Student: The target is a DUF2591 domain-containing protein from Gammaproteobacteria: MSEFVEVKTADLVGKALDYATAKAAGIPMFEMGESWPGNAAVTEATKVNPAVICDLKRGLYLEASLRSVPWSPSTDWGQGGPLIEKHAVTLTPFAINFGGAPSYWLVQPWDQQGLAVDGPTALVAACRAIVASVLGETVSVPKELLS

The starting design is a 68-residue minibinder: NMIIELLKEAIENLEEIRKILEEIKEKSGGAFKEGAKQLLRPVAADKLILKRMLEVAEEEEEERRRRQ

Structure prediction before any mutation:
């Protein structure tokens, strides 16, 4: 079992953010390691419903019906887009720097009027907002995902 | 620096507005409660943007002082 650390949701990036996003989305998760159950357990659990496999050496994978793809909703619109819709978050670009192009994305969950987060991309900000809305301002993630 | 002070003042004013809206939300029902809830959304958004602006302004002022 990996050691978990608490991280501010507004600071989540990369694999830690993707991990927390799966947790907030309610997707079943399995860890691969010395005490990992065999592939039969993963196969049975993912026959109909997908699960996220946390391989601390290789990263996060989405498993469904014998298919395995990297789990990265914070960089993959195919994975993040459905979450944006399900959680009804707003996406508002804003720029502070010269050039007029957005430097940040402001995201607010529809039903939590006092919550606002941002990020350098729409998907990062959206995933942070979803995590904040479901799990709160801090979240526990495996230490290895912060590297 | 005048811009930094203006940004701080704007953030403080929005915090006061937030407190007022939270009180209206807590002490009201119906349309007033819903109105306050709706108005809290842009207040939170504007505070976040202003805080990013302040961060940039303070970084620029610090850099300017190092060049003197």

How does it sit on the target?

Tutor: All structures and outcomes here are computed predictions, and real binding may differ. The binder's second helix lies across target strands and loops. Its Lys37, Leu40, Arg41 and Ala44 meet the target loop bearing Trp110, Gln113 and Gly114. Its Ala45, Leu48 and Ile49 cover the strands around target Phe94 and Leu106. Farther along, binder Arg52 pairs with target Asp118, while binder Met53 and Val56 rest on target Ile96.

Student: The first round replaces two binder residues: Ala45His + Arg52Trp. What happens?

Tutor: Predicted affinity falls sharply, so the starting design remains the current lead. Ala45 sat against target Leu106, and Arg52 combined its salt bridge with packing on target Phe94, Ile96 and Tyr104. The variant cannot be placed reliably. Crowding at 45 and the lost charge at 52 are both plausible causes.

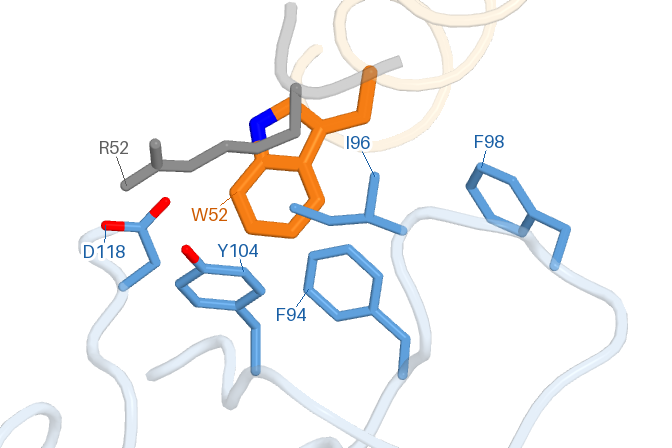
Arg52Trp near target Phe94, Tyr104 and Asp118, with the old side chain gray, the new one orange and target residues blue. The close-ups each come from a single predicted structure, whose polar contacts are dashed; the text follows the consensus of the predictions, so the two can differ.

Student: What about Arg41Thr + Ala44Trp + Ala45Ser?

Tutor: That design is far less likely to bind, by the model, and is dropped. Arg41 hydrogen-bonded to the backbone of target Pro109 and Trp110, which threonine is probably too short to reach. Tryptophan may also crowd target Gly114, where Ala44 sat. No dependable structure emerges to separate the three effects.

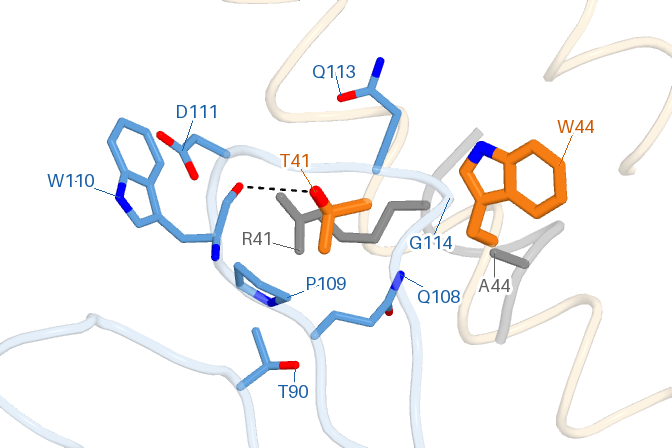
Arg41Thr + Ala44Trp beside target Pro109, Trp110 and Gly114.

Student: And Arg41Tyr alone?

Tutor: Predicted affinity falls, and the binder's placement becomes uncertain. A rigid aromatic ring presumably cannot reproduce the hydrogen bonds that flexible arginine donates to the target loop's backbone. Arginine stays.

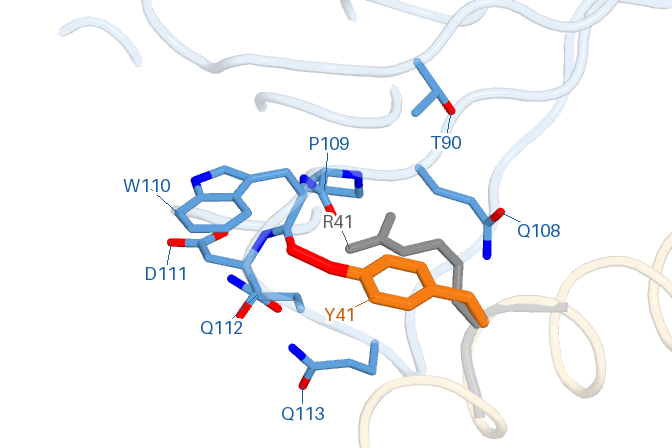
Arg41Tyr near target Gln108, Pro109, Trp110 and Gln113.

Student: What does Ile49Val do?

Tutor: Predicted affinity holds steady, so the lead keeps isoleucine. Both side chains touch target Phe94, suggesting that a slightly smaller hydrophobic group serves that ring equally well.

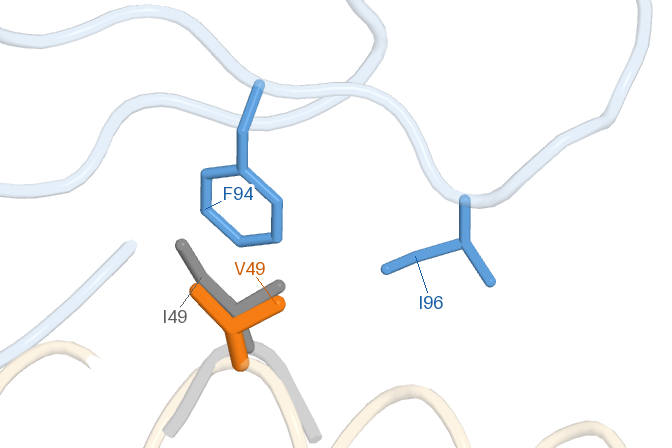
Ile49Val beside target Phe94 and Ile96.

Student: And Leu40Ile?

Tutor: The design is about as likely to bind, by the model, and leucine remains. Either isomer leans on target Gln113, so the branching seems unimportant.

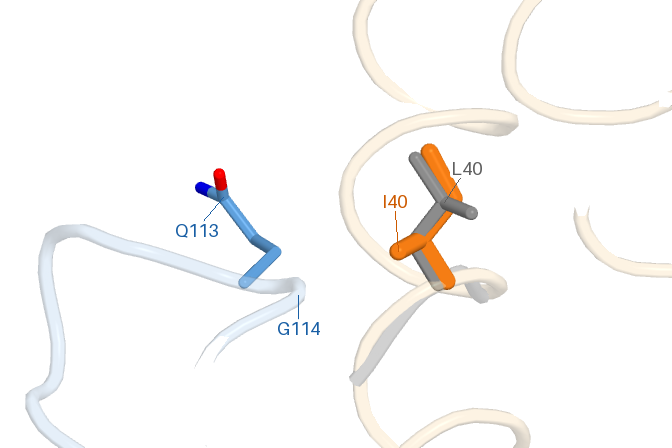
Leu40Ile beside target Gln113 and Gly114.

Student: How does Val56His fare?

Tutor: Predicted affinity rises, and this becomes the current lead. Histidine lies against target Ile96, just as valine did. A larger, more polar side chain may suit this edge of the interface, though the contacts alone don't explain the gain.

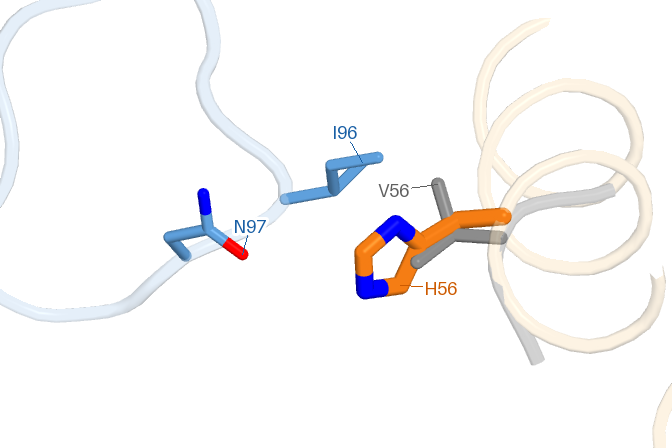
Val56His near target Ile96 and Asn97.

Student: What comes of Glu59Ala + Glu62Ala?

Tutor: There is little change in predicted affinity, and the pair is not kept. Neither position, late in the second helix, holds a lasting target contact before or after. Binder Arg41 loses its packing against target Trp110, at no apparent cost.

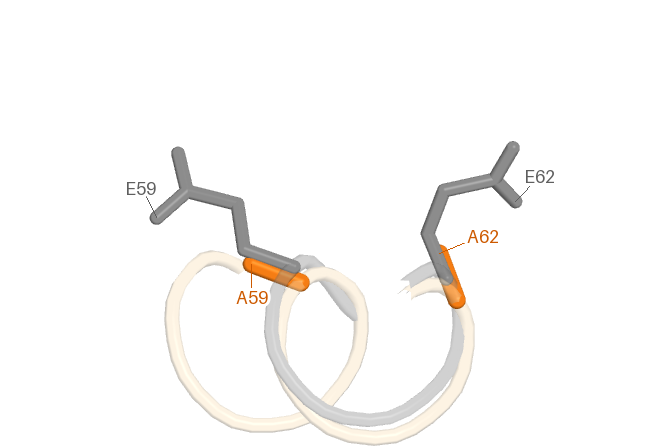
Glu59Ala + Glu62Ala, with no target residue close enough to draw.

Student: And Arg41Lys?

Tutor: By the model, binding is about equally likely, so arginine stays. Lysine keeps the hydrogen bonds to target Gln108, Pro109 and Trp110, though packing on Trp110 and a backbone bond with target Gln113 disappear. Set beside tyrosine, this suggests that a long, positively charged donor is what matters.

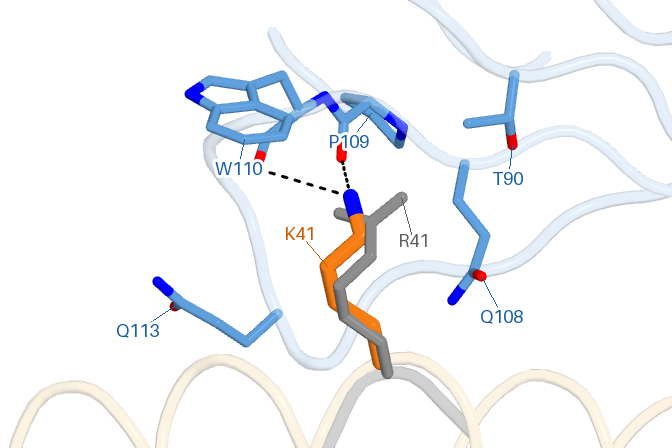
Arg41Lys near target Gln108, Pro109, Trp110 and Gln113.

Student: What about Met53Phe?

Tutor: Predicted affinity stays level, and methionine is retained. Phenylalanine takes over the same contact with target Ile96, which apparently accepts either hydrophobic partner.

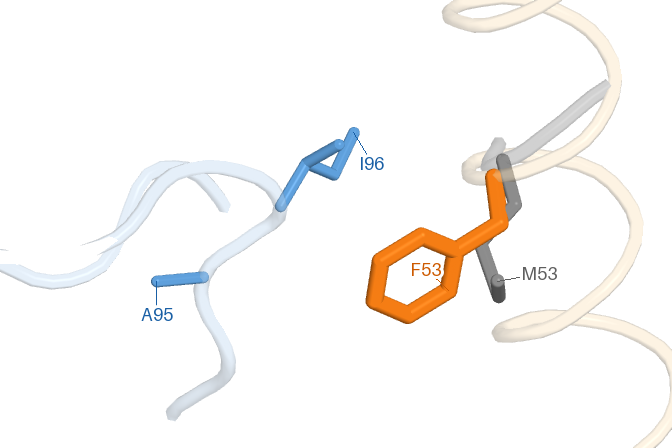
Met53Phe beside target Ala95 and Ile96.

Student: What happens with His56Gln?

Tutor: It leaves predicted affinity about the same, and the lead keeps histidine. Glutamine also rests on target Ile96, so the advantage over valine probably doesn't require a ring. Both residues are longer and more polar than valine.

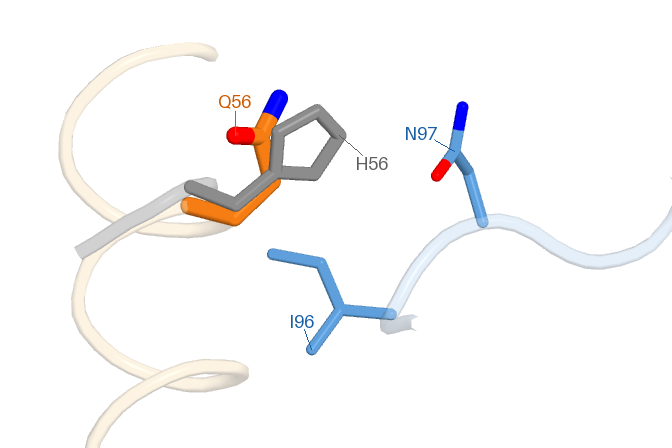
His56Gln near target Ile96 and Asn97.

Student: How does the round with Arg18Gln + Leu48Val go?

Tutor: The design is more likely to bind, by the model, and becomes the current lead. In the first helix, Gln18 grazes target Gly114, whereas arginine had no stable contact. Val48 keeps leucine's contacts with target Phe94, Leu106, Ala116 and Asp118, but not Val117. Elsewhere, binder Arg41 loses its bond to target Pro109, and binder Arg52 comes near the like-charged target Arg128. A smaller residue at 48 might seat the helix better, but either replacement could be responsible.

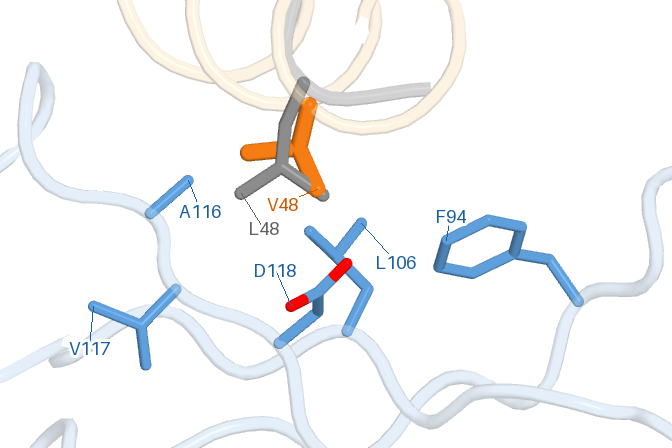
Leu48Val among target Phe94, Leu106, Ala116, Val117 and Asp118.

Student: And Lys25Arg + Glu55Pro?

Tutor: Predicted affinity hardly moves, so neither is adopted. First-helix position 25 only brushes target Gln113 with either residue, and proline gives up Glu55's faint contact with target Tyr104. Binder His56 gains a hydrogen bond to that tyrosine, while binder Val48 trades target Phe94 for Val117. Proline often strains a helix, but the pair shows no net penalty.

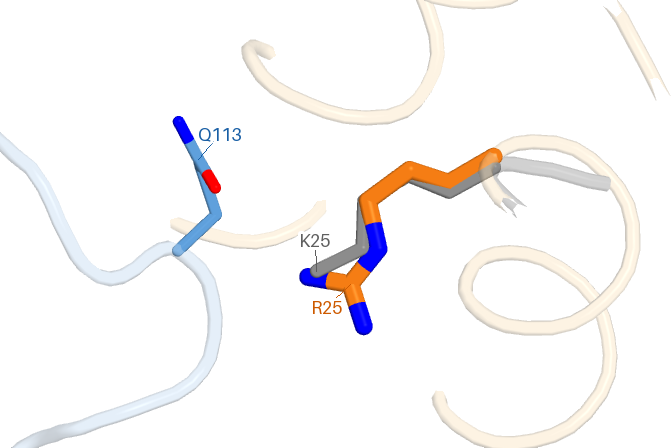
Lys25Arg near target Gln113.

Student: What about Ala45Tyr + Ile49Gln + His56Ser?

Tutor: Predicted affinity falls steeply, and the current lead stands. In the lead, Ala45 meets target Leu106, Ile49 meets target Phe94, and His56 touches target Ile96 while hydrogen-bonding to target Asn97. The variant has no trustworthy docked arrangement. Tyrosine may be too bulky, glutamine too polar or serine too short. Every steep fall so far includes a replacement of Ala45, though never alone.

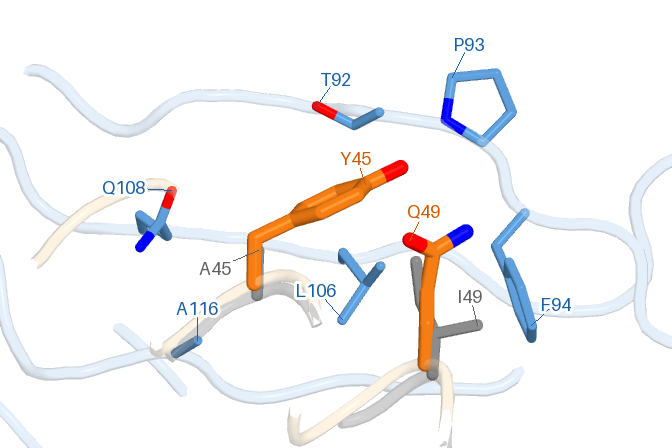
Ala45Tyr + Ile49Gln near target Phe94, Leu106 and Gln108.

Student: What does Phe32Glu do?

Tutor: It makes the design more likely to bind, by the model, and is carried forward. Neither residue at this second-helix position steadily touches the target, and the only contact change is that binder Val48 leaves target Phe94. The contacts don't account for the gain; an effect on the binder's own fold or charge is possible.

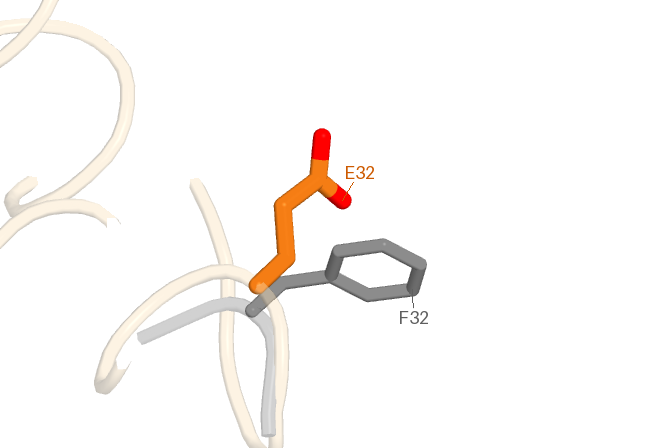
Phe32Glu, with no target residue near enough to show.

Student: And Arg41Ala + Ala44Asn?

Tutor: Predicted affinity falls, so both are discarded. Asn44 adds a hydrogen bond to the backbone of target Gly114. Ala41 still bonds to target Gln108 through its own backbone and touches target Gln113, but the hydrogen bonds to target Trp110 and Gln113 are gone. Binder Gln18 loses its bond to target Gly114, and binder Lys37 and Leu40 leave target Gln113, although binder Met53 picks up target Phe98. The looser hold on the loop probably outweighs the new contacts.

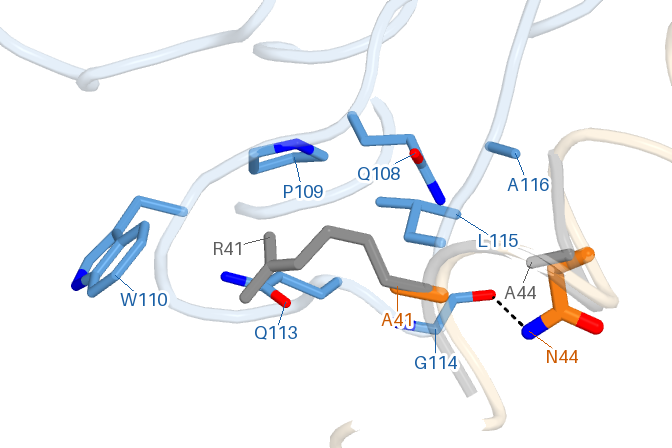
Arg41Ala + Ala44Asn beside target Gln108, Trp110, Gln113 and Gly114.

Student: What comes of Ile17Ala + Asp46Asn + Glu55Ser?

Tutor: Predicted affinity rises, making this the current lead. Position 17 is in the first helix, and 46 and 55 are in the second. None has a persistent target contact before or after, so the interface offers no explanation. Removing two negative charges or altering the packing between helices might contribute.

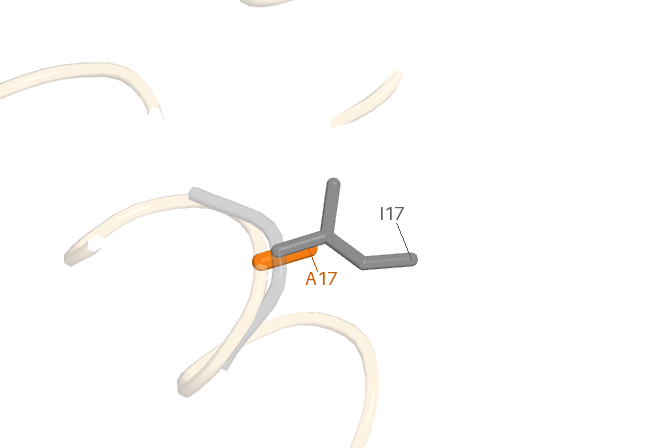
Ile17Ala, with no target residue close enough to appear.

Student: Which design comes out best overall?

Tutor: That lead, which is far more likely to bind than the start, by the model, and has a confidently predicted interface. It carries Ile17Ala + Arg18Gln + Phe32Glu + Asp46Asn + Leu48Val + Glu55Ser + Val56His.

Its sequence is: NMIIELLKEAIENLEEAQKILEEIKEKSGGAEKEGAKQLLRPVAANKVILKRMLSHAEEEEEERRRRQ

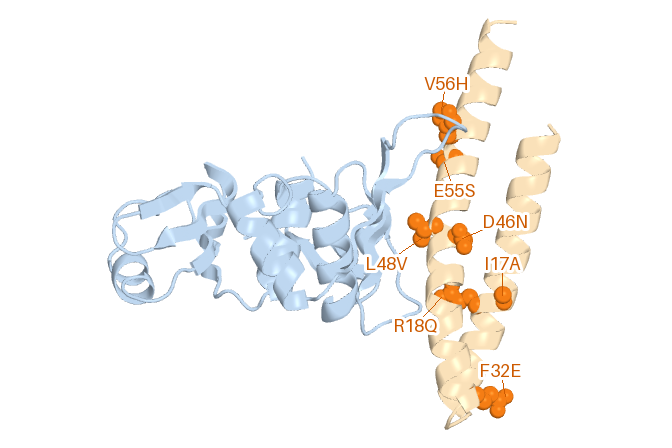
The final complex, with the target pale blue, the binder pale orange and side chains that differ from the start as orange spheres.

Student: So what does this target want from a binder?

Tutor: The predictions favor a helix that grips the target loop from Trp110 to Gly114 and covers the neighboring strands. At the loop, they favor a long, positive hydrogen-bond donor at binder position 41, arginine or lysine. Binder Lys37, leucine or isoleucine at 40, Ala44 and Gln18 supply the surrounding contacts.

Over the strands, the favored design has alanine at 45 and valine at 48 against target Leu106, with a branched hydrophobic residue at 49 against target Phe94. Binder Arg52 pairs with target Asp118. Beside target Ile96, methionine or phenylalanine suits 53, and histidine or glutamine suits 56. Positions outside the interface also count, as binder Glu32 shows.

The predictions argue against tyrosine at 41. They also caution against short residues there, bulky ones at 44 or 45, a polar one at 49 and losing the charge at 52, although those warnings rest on combined replacements.